A nanobody against an Enterococcus faecalis recombinase family protein

The starting design is a 119-residue nanobody that lays its CDR3 along a strand of its target, a recombinase family protein from Enterococcus faecalis, while its framework rests against a neighboring loop.

Target sequence: MSLYGYSRVNNKKYVKKLKNIGVKKIFIETSIDSENELKKLLSLVQPKDEILVPKINLFTKNIVDLSSIVSTLNVSGISVTFIDDNLTFKCTPNNK

Starting nanobody: EVKLVESGGGLVQPGGSLRLSCAASGFTVSDYENGWYRQTPGKQRDLVADIDTDGNTNYGDSVKGRFTISRDNTKNTVYLQMNSLKPEDTAVYYCAREDDEEHGITFYWGQGTQVTVSS

Predicted starting complex, target first:
């Protein structure tokens, strides 16, 4: 089980919030339209891993994409937390 | 290759002091941001103190004025001086190297040292 941080923007306030939690790695996009770091993170995570994001809009621009990505992660055993929004999408328990 | 080894933990009475050491190998401590974190069972690790490459320090609110982070570049070691210890400071303390990169931050962790503050 590993804990990762992600932010779509390199903002000192949000990056510090992730650093204060002591994650294994923080992934930060280098341009406003890039999803390169998100793709790397999604390909790396394994069952029981957790992703921390400072706010919902720092994960993806599109709410429809958000729902789809989070659902796929949860089915795969990965939990996602949006810190400032106080929302956690816990992974789905393994099928019996 | 990169290795961090914490030492100096133990059992101490409330109001006492401890100094934690983090011996680094495979890198030079002054080239990176370094930090101390602590963890209690069932919780995430929390930042205690960090020190950047310029020597600027930052502390968690609950330890300000009681703890001091420093480093000795000749010994390649990072320290945490812990004074006025409280039972709430009981935790496993971890040393970290923080690699600030264009695409994010990678953390390298030591194995931790237990600090127990109890009568």

Residues are numbered sequentially along each chain, not by an antibody scheme. In CDR3, H103, I105 and F107 form backbone hydrogen bonds with target I28, I26 and K24, respectively. Binder E33 and E98 make salt bridges to K19 on a target helix, and binder Y37 hydrogen-bonds to that lysine's backbone. Framework Q44 and W109 lie against target I21 and G22. All structures and binding effects here are predictions rather than measurements, and they may be mistaken.

Round 1. D100I replaces a CDR3 aspartate that has no steady contact with the target. It is predicted to boost binding, and the variant becomes the current lead. The isoleucine makes no steady contact either. Elsewhere, binder D50 gains a salt bridge to target K19, H103 loses its packing on target T30 and its hydrogen bond to target E37, and I105 leaves target K19. The benefit is probably indirect, perhaps through loop shape.

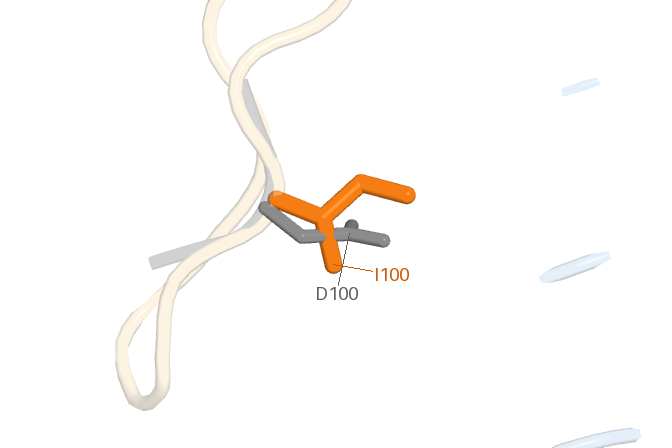
D100I, with the old side chain gray and the new one orange; target residues, blue in close-ups, are too distant to appear. These views use one predicted model apiece and draw its polar contacts as dashes; the text goes by what most predictions agree on, which may be fewer bonds.

Round 2. E101G removes the next side chain in CDR3, which also lacks a steady target contact. The calculation disfavors it. Glycine gains no partner, although the three contacts lost in round 1 return. The contacts do not explain the result; added loop flexibility might.

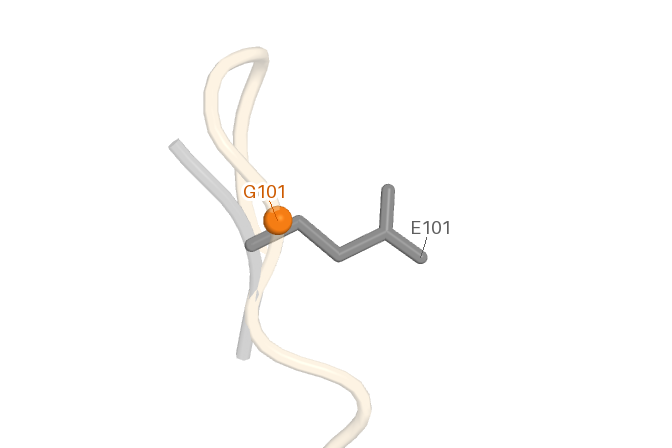
E101G, with no target residue near enough to draw.

Round 3. G104N, I105L and T106D come together. G104 grazes target I26 and I28, I105 pairs with and packs against target I26, and T106 brushes target K24 and K25. The combination is predicted to weaken binding greatly. No reliable pose emerges, which suggests disturbed strand pairing without singling out one replacement.

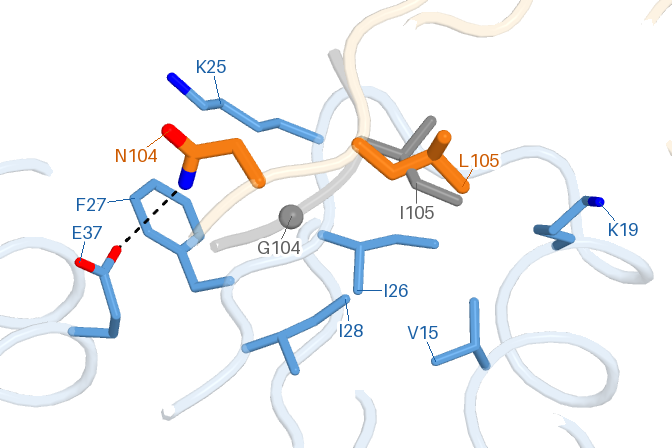
I105L and G104N beside target residues including K19, I26 and I28.

Round 4. D50E, T106Y and F107Y alter, in turn, the CDR2 salt bridge to target K19, the light contact with target K24 and K25, and a ring nestled against target K19, V23, K24 and I26. This set is computed to be strongly unfavorable. The nanobody cannot be placed with confidence. All three side chains grow, so crowding is plausible.

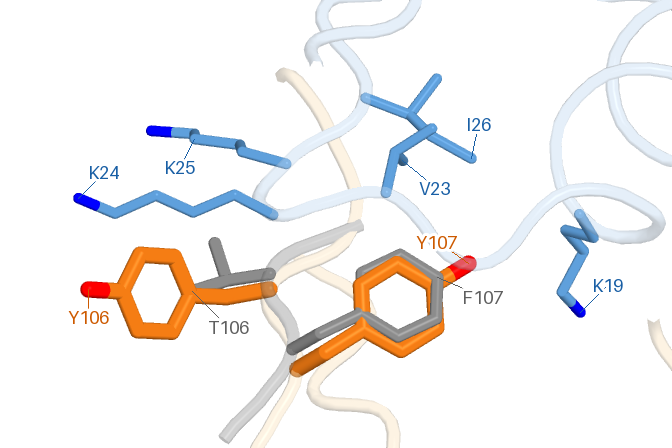
F107Y and T106Y with target K19 and V23 through I26.

Round 5. I105V trims one carbon from the side chain resting on target I26. It is predicted to diminish binding. Valine keeps both the backbone hydrogen bond and the packing, but may fill the space less completely.

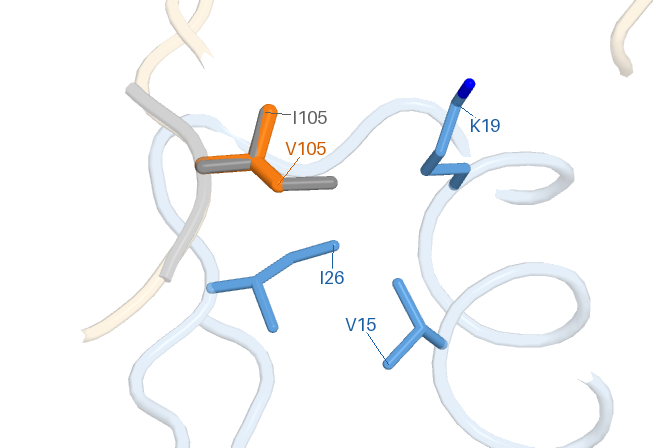
I105V near target V15, K19 and I26.

Round 6. H103D changes a residue that pairs with the backbone of target I28 and leans on target E37. The replacement is computed to be unfavorable. Both contacts survive, but the aspartate brings a negative charge close to that glutamate, making repulsion the likely cost.

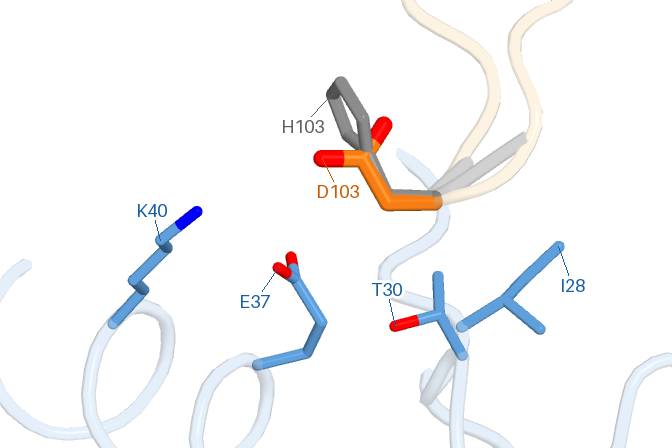
H103D with target I28, T30, E37 and K40.

Round 7. T106Y, now alone, replaces the threonine that skims target K24 and K25. The calculation strongly disfavors it. No dependable pose is found, so this replacement is disruptive even without its round 4 companions. The compact, beta-branched threonine may support the extended backbone better than tyrosine does.

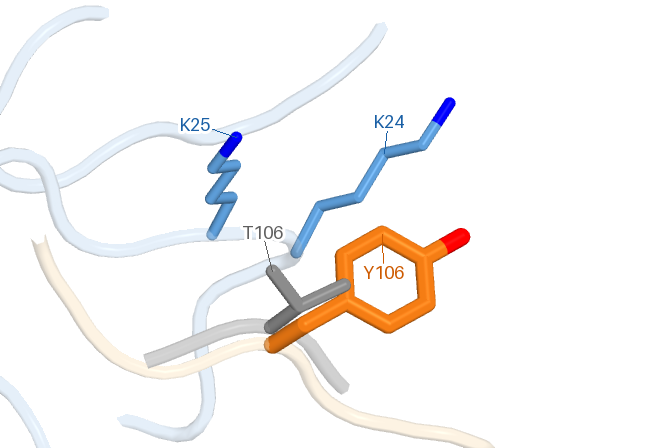
T106Y next to target K24 and K25.

Round 8. F107W enlarges the ring lying against target K19, V23, K24 and I26. It is predicted to diminish binding sharply. Tryptophan keeps the backbone bond to target K24 but stops packing against it, while binder L47 and I105 lose their packing on target N20 and I26, respectively. The larger ring seems to push its neighbors off the surface.

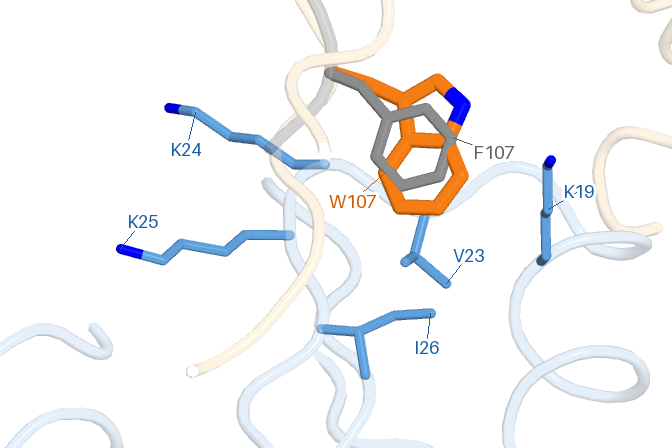
F107W among target K19 and V23 through I26.

Round 9. E102N, H103M and I105V change residues that rest on target T30, E37 and I26, respectively. Together they are computed to be highly unfavorable. The complex has no trustworthy pose. I105V alone carries a smaller penalty, so the other replacements probably add to the damage.

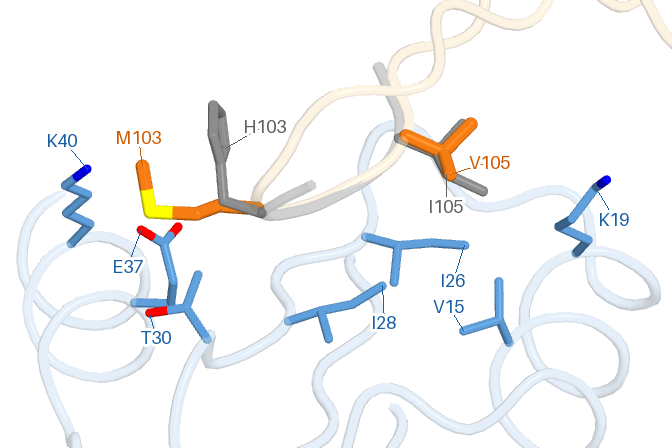
H103M and I105V with target residues including I26, I28, T30 and E37.

Round 10. G104V adds a branched side chain where glycine only grazes target I26 and I28. Binding is predicted to weaken substantially. The variant finds no convincing placement, perhaps because there is too little room for valine between the paired residues 103 and 105 and the target.

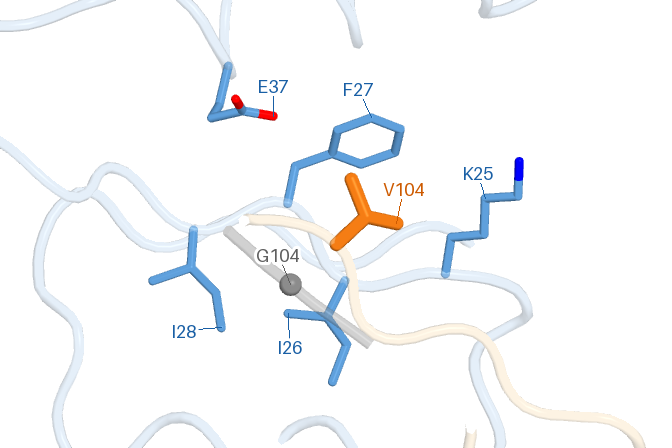
G104V beside target K25 through I28 and E37.

Round 11. E98D shortens the CDR3 acid that forms a salt bridge with target K19. The calculation disfavors this by a wide margin. The bridge persists, but binder F107 loses its packing on target K24. A charge held nearer the backbone may fit poorly here, and the bridge alone appears insufficient.

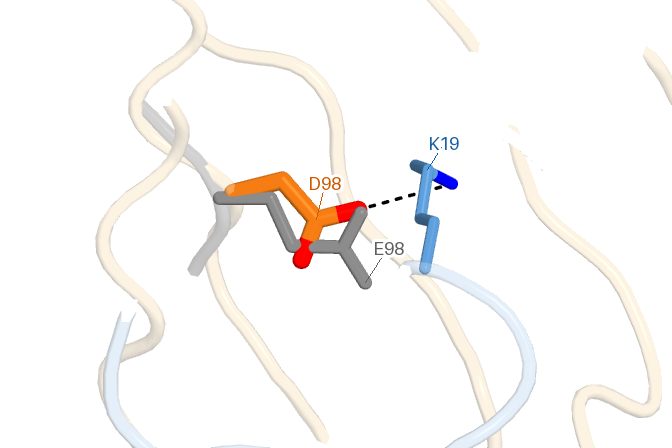
E98D and target K19.

Round 12. F107G removes the ring that covers target K19, V23, K24 and I26. It is predicted to weaken binding severely. No reliable pose remains, consistent with the phenylalanine acting as a hydrophobic anchor.

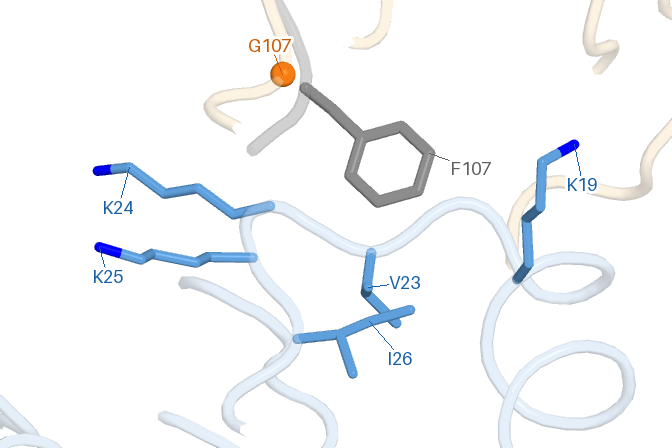
F107G laid onto the earlier design's pose, with target K19 and V23 through I26.

Round 13. H103P puts proline where histidine bonds to the backbone of target I28 and touches target E37. This is computed to be very unfavorable. Proline packs against target T30 and E37, but the backbone bond disappears, as does the bond from binder Y37 to target K19. Having no amide hydrogen, proline probably breaks this end of the strand pairing.

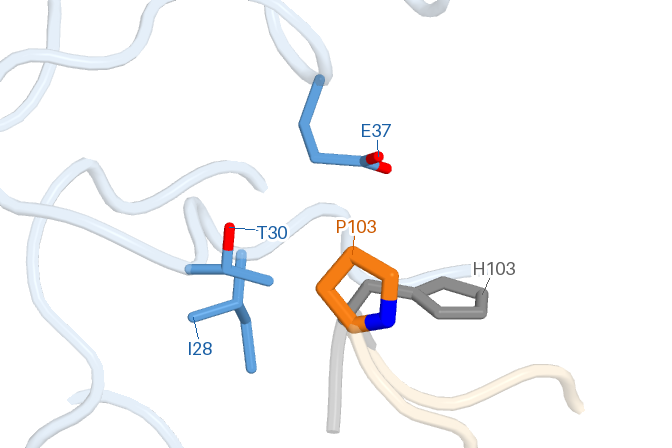
H103P with target I28, T30 and E37.

Round 14. E102P, H103K and G104A change three consecutive residues. E102 rests on target T30, H103 engages target I28 and E37, and G104 lightly meets target I26 and I28. The trio is favored by the calculation and joins D100I in the current lead. K103 keeps the backbone bond and packs against target T30 and E37, P102 and A104 make only glancing contacts, and binder W109 gains a hydrogen bond to the backbone of target V23. Lysine may suit the nearby acid, though no salt bridge appears, and proline and alanine may stiffen the loop. Their contributions cannot be separated.

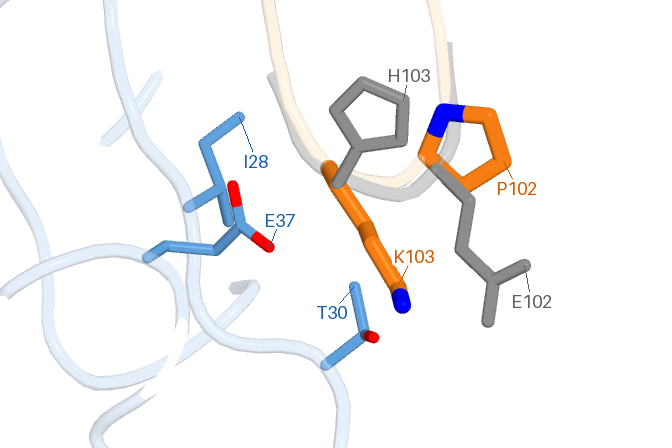
H103K and E102P near target I28, T30 and E37.

Round 15. E33W, E98Q and F107M replace two acids bridged to target K19, in CDR1 and CDR3, and the ring against target K19, V23, K24 and I26. They are predicted to diminish binding greatly. W33 has no steady contact, Q98 hydrogen-bonds to target K19, and M107 keeps its backbone bond but loses target V23 and I26. Lost charge pairing, lost packing or both could be responsible.

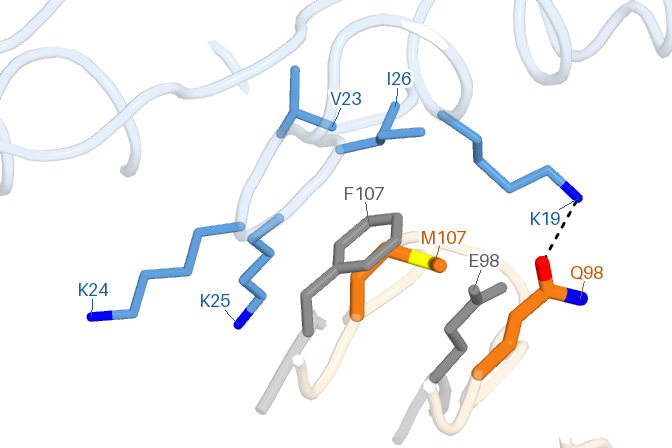
F107M and E98Q with target K19 and V23 through I26.

Round 16. I105Y introduces an aromatic ring where, in the current lead, isoleucine lies against target K19 and I26. The calculation heavily disfavors it. The pose becomes uncertain. Taken with the valine result, this suggests a space closely matched to isoleucine.

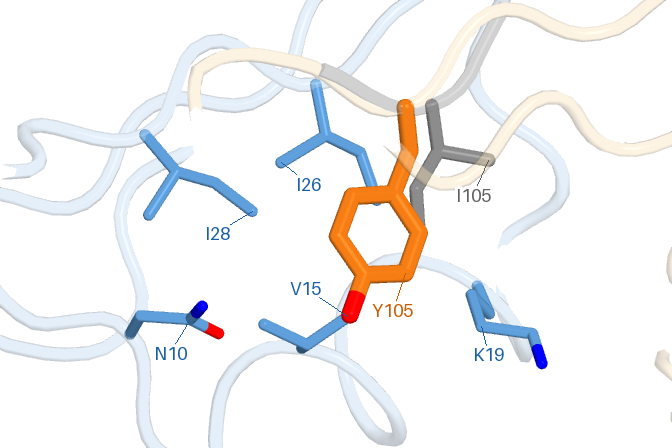
I105Y among target N10, V15, K19, I26 and I28.

Round 17. E98L exchanges the glutamate bridged to target K19 for a nonpolar side chain. It is predicted to strengthen binding greatly and is carried forward. Leucine only brushes that lysine. Binder D50 also loses its bridge to it and K103 leaves target T30, while framework R45 gains a backbone hydrogen bond with target G22. Since glutamate and aspartate both form the bridge yet fare worse than leucine, shielding an acid from water here may cost more than the bridge returns.

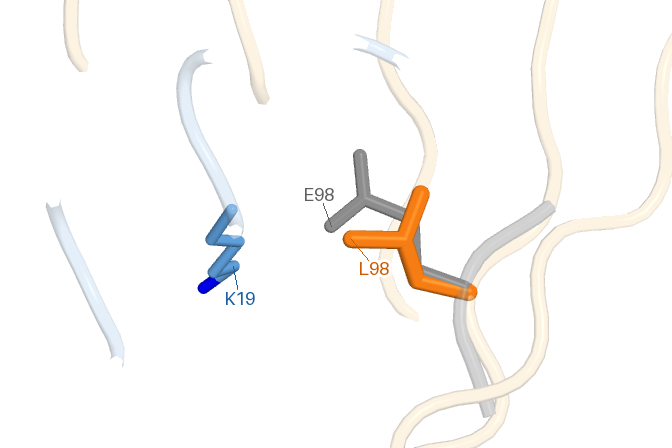
E98L and target K19.

The best design overall carries E98L, D100I, E102P, H103K and G104A. It is predicted to bind far better than the starting nanobody, and its interface is modelled with confidence.

Final nanobody: EVKLVESGGGLVQPGGSLRLSCAASGFTVSDYENGWYRQTPGKQRDLVADIDTDGNTNYGDSVKGRFTISRDNTKNTVYLQMNSLKPEDTAVYYCARLDIEPKAITFYWGQGTQVTVSS

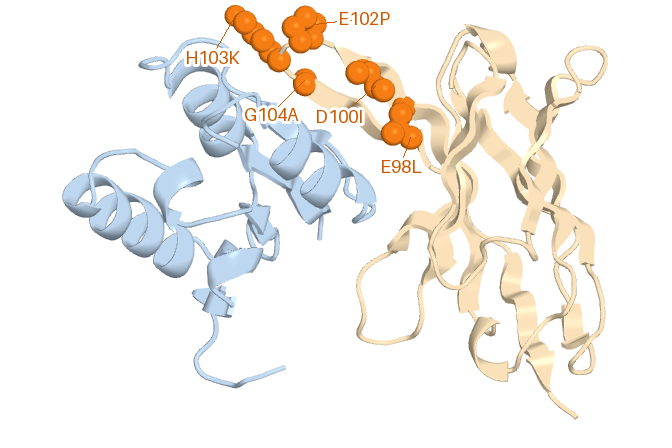
The final complex, with the target pale blue, the binder pale orange and the side chains that differ from the start as orange spheres.

For this target, the predictions favor a CDR3 whose residues 103, 105 and 107 pair with the backbone of target I28, I26 and K24. They prefer isoleucine at 105 and phenylalanine at 107 over the smaller and larger side chains tried. Position 103 does best with an intact backbone amide and no negative charge near target E37, and lysine is favored there in combination with P102 and A104. Valine at 104, tyrosine at 106 and glycine at 101 are all disfavored.

Around target K19, the favored arrangement keeps the salt bridge from binder E33 and the hydrogen bond from Y37, with leucine instead of an acid at 98. Isoleucine is likewise preferred to aspartate at 100, despite making no steady contact. Framework Q44, R45, L47 and W109, all left unvaried, complete the modelled interface along target N20 through V23.